# A minibinder on the helical surface of a rubrerythrin domain

The binder covered a largely helical surface of a bacterial rubrerythrin diiron-binding domain-containing protein, where small side chains and aromatic rings lay among polar and charged residues. The binder, 81 residues long, met this surface mainly through its third helix.

Target sequence: MDGKEVLYMLAEHEKVIGDFYRALSRCFPDRRQFWERIADEEYVHRDAVLSLLEPLENGAIRFTGRFNKTAITTSLNFVKARTAAAEAGTIQQAEAFATAASIEASLLERMGFDAFAGDADELQRVKDKLLRETRLHHTMIVTEKDRANMK

Starting binder: SRRRARRAERRFDRALRRLEREGILTPEEVEEIRRRVARIAPELERELEGVEGDDENADAVAAAILFPILMIFLWAAGRNR

Predicted complex (target, then binder):
Amino acid sequence: MDGKEVLYMLAEHEKVIGDFYRALSRCFPDRRQFWERIADEEYVHRDAVLSLLEPLENGAIRFTGRFNKTAITTSLNFVKARTAAAEAGTIQQAEAFATAASIEASLLERMGFDAFAGDADELQRVKDKLLRETRLHHTMIVTEKDRANMK
Amino acid sequence: SRRRARRAERRFDRALRRLEREGILTPEEVEEIRRRVARIAPELERELEGVEGDDENADAVAAAILFPILMIFLWAAGRNR
């Protein structure tokens, strides 16, 4: 895969995660705003990743060759399967929280967007945004799960 | 819920063995994943105690809890190969 293909695949990963959270907002109307907010932020993450296309094409950043297609494909398949379960109405709330926390924990293991390197401020800003907001999403999901369990 | 946790751990271990046979995970990576799963076994039991419904729902929750452990090693495998 070349760097452009990798960038699109990383962006698609964020979009697919957003789609999962959007499906959860429809399944759990008492938490609609909670899931919709996180979904919207994943779409912002997709757009942030896509914003790196121009600096990649003009040489301000470069593909390092560090990309795990098996890991991203495994994650895409997992998330798509959970989205299908949500759309079919077969996902329970406990599974939804566990799945969401798992997705965010897995994103944290993507290790700071190692696929690209360069001195461009845009790259560092995207890396920092994704890391910070993924940590926040994980915390939000775990906190909301704990609140739901207290009932 | 101990029964549910042990069932989930067996299913997860079968998946690990398949990934090892396919060359996706090394034997060393499989052993480290097993160690991490063992460390979270009490938490897995607690999470499954609150799960309503049948064994299929419990299996889905358990799979979701165990998934990030697998992903740690899949992400790492791409860097070392």
């Amino acid at each position: 895969m070349d760097g452009k293909e990798v960038l699109y695949m990383l962006a698609e990963h964020e979009k697919v995660i957003g789609d999962f959270y959007r499906a959860l907002s429809r399944c759990f109307p008492d938490r609609r705003q909670f899931w919709e907010r996180i979904a919207d932020e994943e779409y912002v993450h997709r757009d942030a990743v896509l914003s790196l296309l121009e600096p990649l094409e003009n040489g301000a950043i470069r593909f390092t060759g560090r990309f795990n297609k098996t890991a991203i494909t495994t994650s895409l398949n997992f998330v798509k399967a959970r989205t299908a379960a949500a759309e079919a109405g077969t996902i329970q709330q406990a599974e939804a929280f566990a799945t969401a926390a798992s997705i965010e924990a897995s994103l944290l293991e993507r290790m700071g967007f190692d696929a690209f390197a360069g001195d461009a401020d845009e790259l560092q800003r995207v890396k920092d945004k994704l890391l910070r907001e993924t940590r926040l999403h994980h915390t939000m999901i775990v906190t909301e799960k704990d609140r739901a369990n207290m009932k | 819920s101990r029964r549910r946790a042990r069932r989930a751990e067996r299913r997860f271990d079968r998946a690990l063995r398949r990934l090892e046979r396919e060359g996706i995970l090394t034997p060393e990576e499989v052993e480290e994943i097993r160690r991490r799963v063992a460390r979270i076994a009490p938490e897995l039991e607690r999470e499954l105690e609150g799960v309503e419904g049948d064994d299929e729902n419990a299996d889905a929750v358990a799979a979701a809890i165990l998934f990030p452990i697998l992903m740690i090693f899949l992400w790492a495998a791409g860097r070392n190969r």

All structures and outcomes described here were computed, not measured. Each candidate was built from the incumbent, the best design up to that point, and compared with it. Substitutions always refer to the binder.

## Helix 3 and its two ends

Under F67Y and R79E, the interface was predicted to become much weaker. In helix 3, binder F67 had rested against target F78, and binder R79 had formed a salt bridge with target D114. The candidate could not be placed reliably. Tyrosine added a hydroxyl to a nonpolar contact and glutamate reversed a complementary charge, so either could have been responsible.

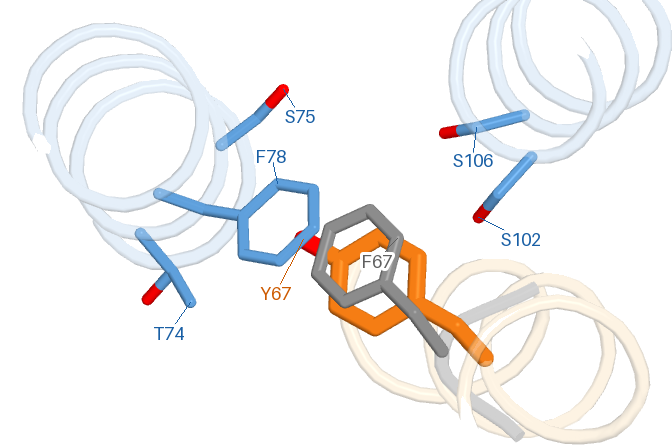
F67Y near target T74, S75, F78, S102 and S106, with the old side chain gray, the new one orange and target residues blue. In every panel, a dashed line is a polar contact in that particular model; the text follows the consensus of the predictions, so the two can differ.

When N57S, G78L and R79M were introduced, predicted binding weakened. Near the start of helix 3, binder S57 only grazed target Q92, against which the asparagine had packed. At the far end, binder L78 settled against target N68, and binder M79 against target R66, F67, N68 and F113. However, the salt bridge disappeared, as did a hydrogen bond from binder W75 to the backbone of target S106. The added packing apparently did not repay the polar losses.

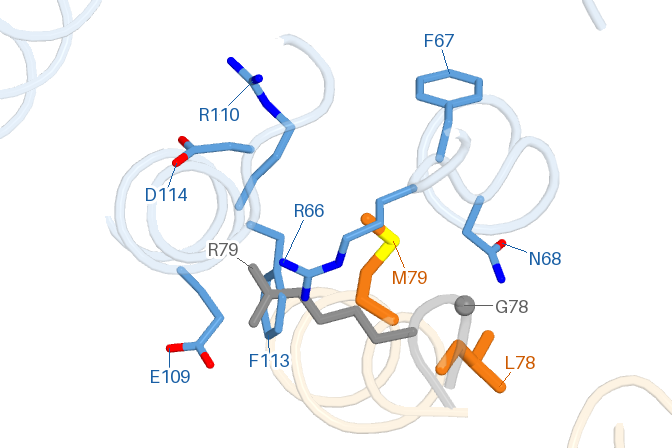
R79M and G78L near target R66, F67, N68, E109, R110, F113 and D114.

Against the incumbent, V61T and L74A were predicted to make a far poorer binder, with no dependable placement. Binder V61 had lain against target A94 and E95. Binder L74 had covered target A71 and T74 while its backbone hydrogen-bonded to target N68. Threonine added polarity and alanine removed bulk, plausibly loosening the helix at both sites.

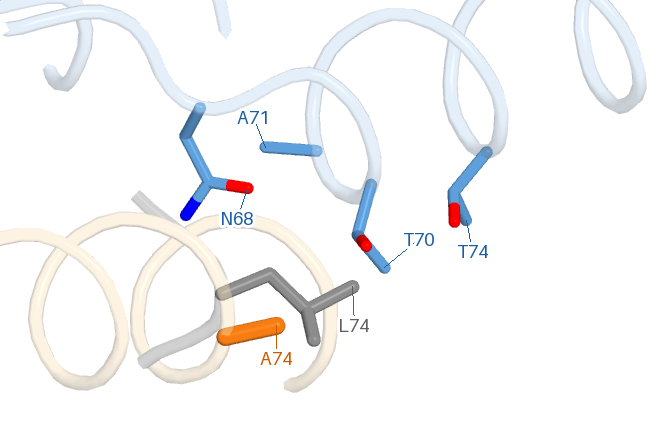
L74A, laid onto the earlier design's pose, near target N68, T70, A71 and T74.

With N57V and P68V, the modelled interface became much weaker. Binder N57 had met target Q92, and binder P68, midway along helix 3, had sat against target S102. No trustworthy arrangement emerged. Proline's compact ring may have suited this close approach better than branched valine, although its effect could not be separated from the loss of the asparagine.

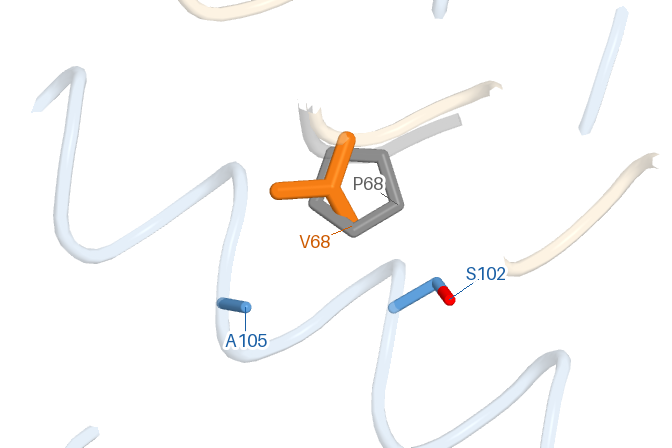
P68V near target S102 and A105.

Introducing V61H, L74V and A77Q sharply reduced predicted binding and left the binder's position uncertain. Histidine put a larger, polar ring where binder V61 had met target A94 and E95. Valine shortened the reach of binder position 74 toward target A71 and T74, and glutamine enlarged a residue that had only brushed target N68. Any of these could have disturbed the fit.

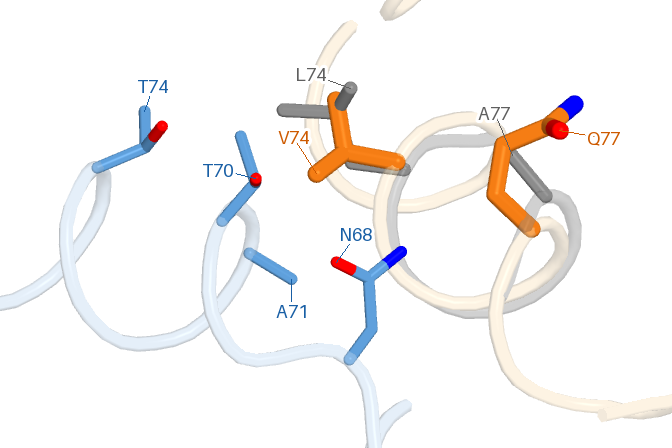
L74V and A77Q near target N68, T70, A71 and T74.

## The middle and margins of the contact patch

E47K, F67W and A77V were expected to leave a far poorer binder. In helix 2, binder E47 had paired with target K145, an attraction that lysine would turn into repulsion. Tryptophan demanded more room beside target F78, and valine added bulk near target N68. Without a credible model of the complex, these explanations remained inferences.

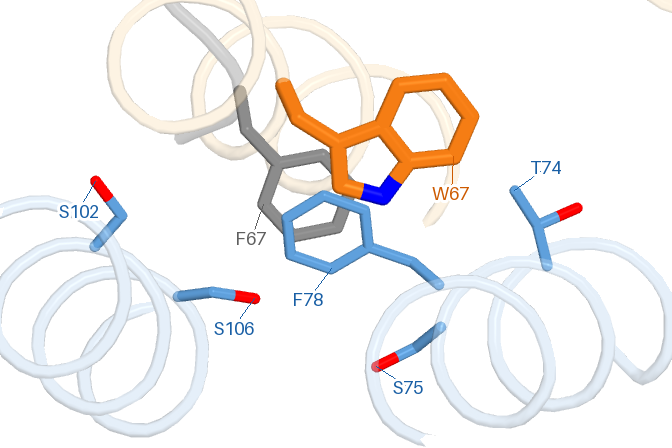
F67W near target T74, S75, F78, S102 and S106.

Under E52K and N57S, the interface was predicted to become stronger, and the candidate became the incumbent. In the loop before helix 3, binder K52 lightly touched target Q92, whereas the glutamate had made no lasting contact. Binder S57 replaced simple packing with a hydrogen bond to the same glutamine, whose amide offered both a donor and an acceptor. N57S had earlier appeared without that bond in an unsuccessful candidate, so its value seemed to depend on context.

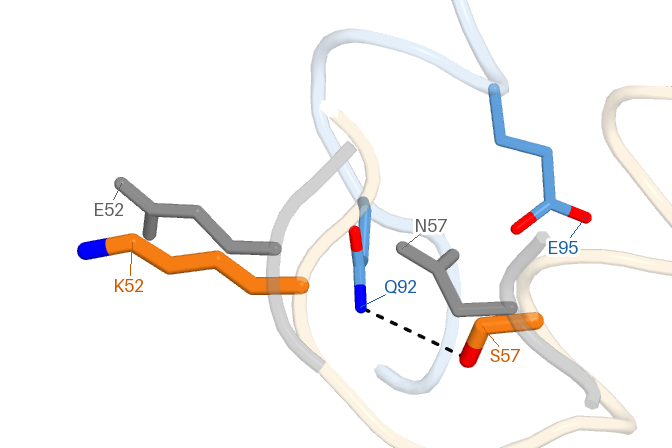
N57S and E52K near target Q92 and E95.

When P68D, L74F and W75E entered the new incumbent, predicted binding fell steeply and no reliable complex was obtained. Binder P68 had fitted against target S102 and A105, and binder W75 had spread across target A71, I72, E109, R110 and F113. Carboxylates there would be costly to shield from water, and neither could replace a ring's nonpolar surface. Phenylalanine also reshaped the contact with target A71 and T74.

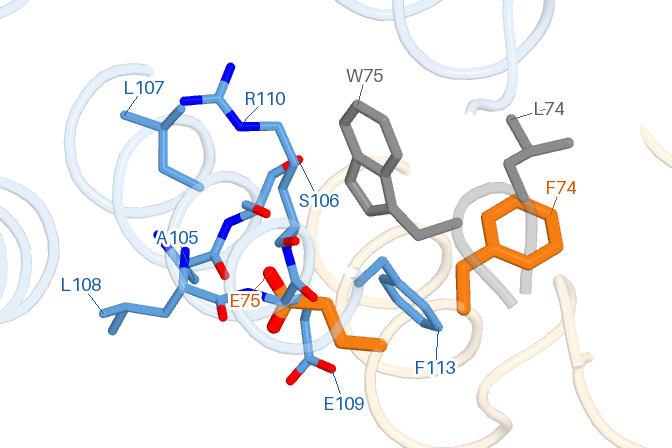
W75E and L74F, laid onto the earlier design's pose, near target A105, S106, L107, L108, E109, R110 and F113.

Compared with the incumbent, A60T and R79E were predicted to give a far poorer binder. Binder T60 kept the contact with target E95 and reached target R82, but binder A64 lost its packing on target T99. Binder R79, although close to the like-charged target R66, had packed on target F113 and hydrogen-bonded to the backbone of target G112. Glutamate gave up both interactions and sat near target D114, suggesting repulsion as one cause.

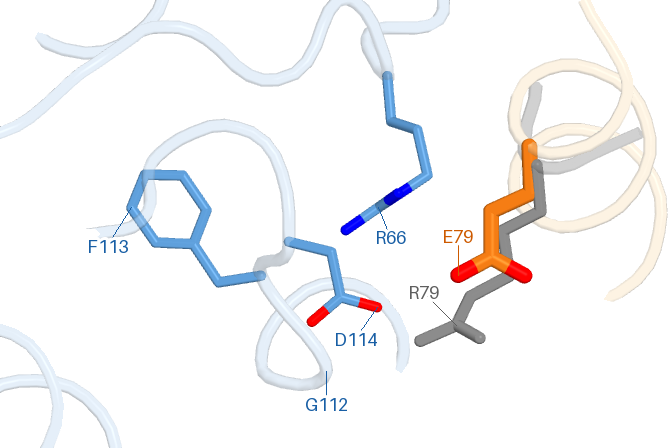
R79E near target R66, G112, F113 and D114.

Under V61A and A64S, the computed interface became much weaker. Binder S64 preserved the alanine's packing on target A98 and T99 and its backbone hydrogen bond to target S102, and added a hydrogen bond to target T99. Binder A61, however, lost target A94 and scarcely reached target E95. Binder S57 and A60 also lost their respective contacts with target Q92 and E95. The start of the helix seemed to have loosened despite the new bond.

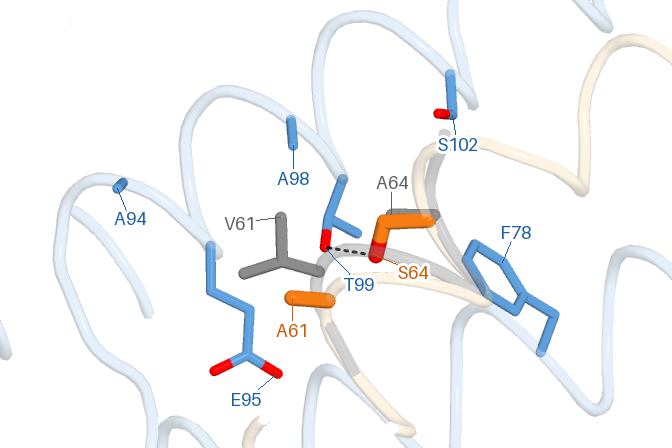
A64S and V61A near target F78, A94, E95, A98, T99 and S102.

The introduction of I24Q and F67D greatly weakened predicted binding, leaving no convincing placement. Binder I24, in a loop, had leaned on target T70, and binder F67 on target S75 and F78. Both substitutions exchanged nonpolar surface for polar groups, and a short, charged aspartate seemed especially ill suited to an aromatic partner.

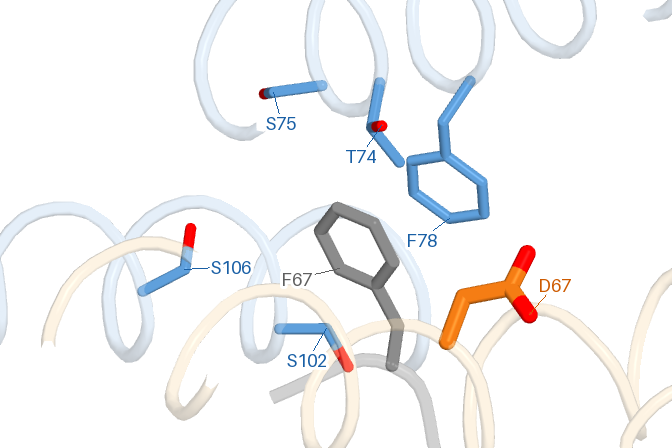
F67D near target T74, S75, F78, S102 and S106.

## The surface around target N68 and E109

Relative to the incumbent, P68T, W75L and A76I were predicted to produce a far poorer binder, again without a settled position. Threonine replaced the proline facing target S102 and A105, and isoleucine enlarged the alanine touching target F113. Leucine kept binder position 75 hydrophobic, but probably could not span the area that tryptophan had covered.

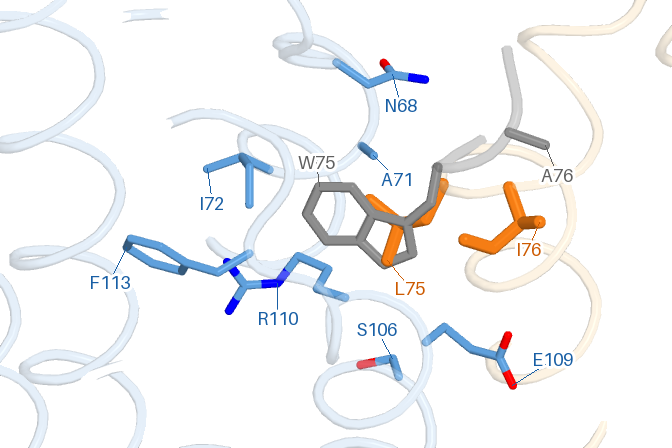
W75L and A76I near target N68, A71, I72, S106, E109, R110 and F113.

With P68A and L74E, the interface was expected to become much weaker. Alanine offered less surface to target S102 and A105, while glutamate brought a charge against target A71 and T74, where leucine had packed. The complex could not be modelled with confidence, so the cost of each change remained unknown.

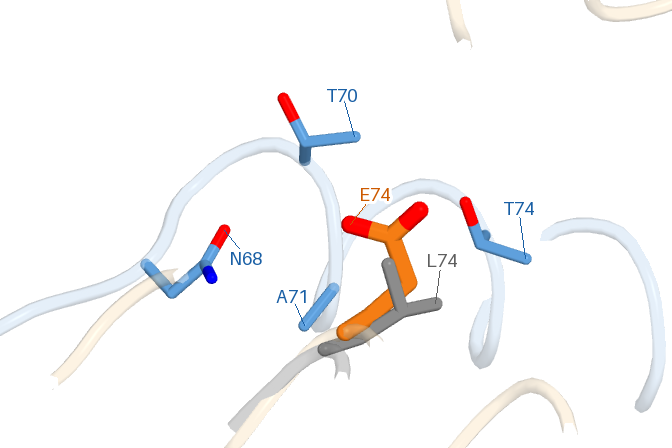
L74E near target N68, T70, A71 and T74.

When I72R, W75F and A76S were introduced, modelled binding weakened. Binder R72 kept the isoleucine's packing on target E109 and added a salt bridge to it. Binder F75 retained most of the tryptophan's partners, but both it and binder S76 lost contact with target F113. Binder A64 also drew away from target T99. The lost packing may have outweighed the new charge pair.

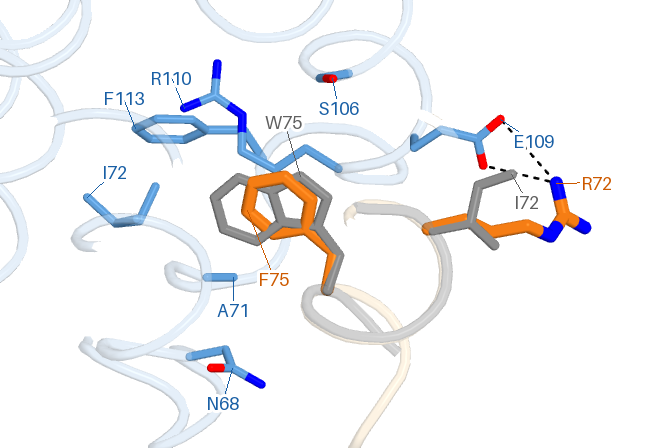
W75F and I72R near target N68, A71, I72, S106, E109, R110 and F113.

Against the incumbent, I65V and L74R were predicted to leave a far poorer binder, with no secure placement. Binder I65 had only skimmed target A98, so its shortening looked the milder change. Arginine placed a long, charged chain against target A71 and T74. Smaller, aromatic and charged replacements for binder L74 had all accompanied large losses, suggesting a close fit for leucine, though none was tested alone.

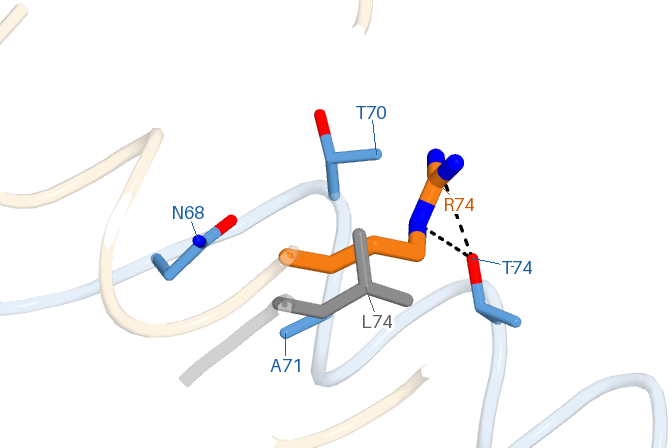
L74R near target N68, T70, A71 and T74.

Under G50F and I72K, the interface was predicted to become stronger, and both substitutions were carried forward. In helix 2, binder F50 packed against target N149, where glycine had made no persistent contact. Binder K72 laid its hydrocarbon chain against target E109 and formed a salt bridge with it. Arginine had made the same pairing in a weaker candidate, so the bridge did not guarantee a gain. Here, binder W75 and A76 were retained and the phenylalanine added surface.

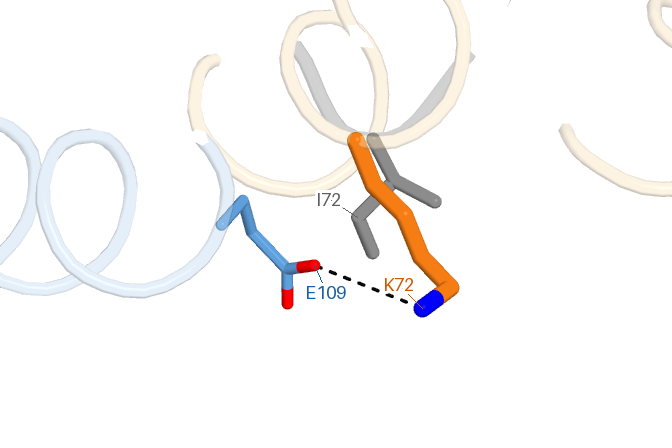
I72K beside target E109.

When A15Q, E56A and M71Q were introduced, predicted binding improved, and this candidate became the incumbent. Binder positions 15, in helix 1, and 56, in helix 3, made no sustained target contact before or after, so contacts did not explain any part they played. Methionine at binder position 71 had packed on target A71, T74 and S106. Glutamine, similar in length but polar, kept the S106 contact and hydrogen-bonded to the backbone of target A71.

Nearby, binder F67 gained target T74 and binder W75 gained target N68. Binder W75 lost a hydrogen bond to the backbone of target S106, and binder A76 left target F113. The helix may have settled into a better fit, but no single substitution could be credited.

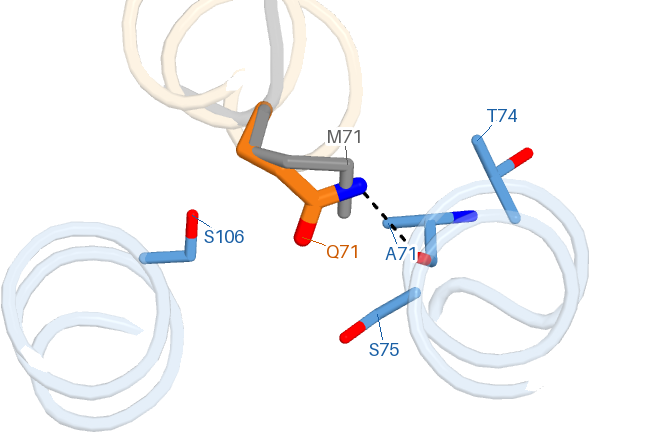
M71Q near target A71, T74, S75 and S106.

## The assembled interface

The best design combined A15Q, G50F, E52K, E56A, N57S, M71Q and I72K. It was predicted to bind far better than the starting design, and its interface was modelled with confidence.

Final binder: SRRRARRAERRFDRQLRRLEREGILTPEEVEEIRRRVARIAPELERELEFVKGDDASADAVAAAILFPILQKFLWAAGRNR

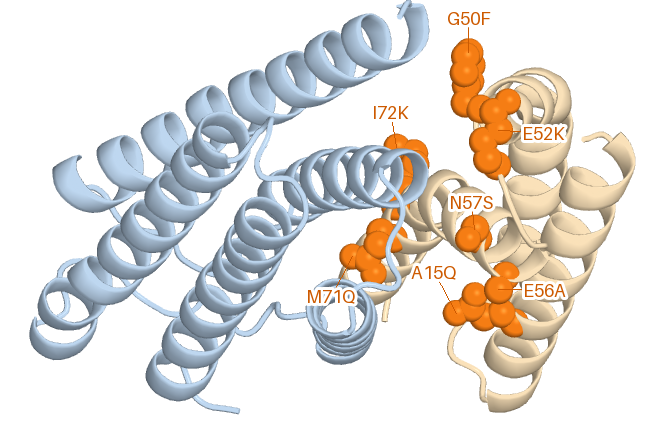
The whole final complex, with the target pale blue, the binder pale orange and side chains that differ from the start as orange spheres.

The predictions favored a closely fitted, mostly nonpolar face on helix 3, although every substitution was tested in combination. Small binder residues A60, V61, A64 and P68 followed the target helix from A94 to A105. Binder F67 supplied a ring for target F78, binder L74 an aliphatic chain for target A71 and T74, and binder W75 a broad aromatic surface reaching from target N68 to F113.

Polar side chains were favored where they had partners: binder Q71 at the backbone of target A71, binder K72 beside target E109, and binder E47 opposite target K145. Not every bond persisted, since in the final model binder K72 only packed on target E109, and the hydrogen bond to target Q92 came from the backbone of binder K52 instead of from binder S57. At the margins, binder I24, F50 and R79 rested on target T70, N149 and F113, respectively.

The predictions argued against charges at binder positions 67, 68, 74 and 75, against glutamate at 79, and against reshaping binder V61, F67, P68, L74 or W75. They favored keeping that central packing intact while adding complementary contacts beside it.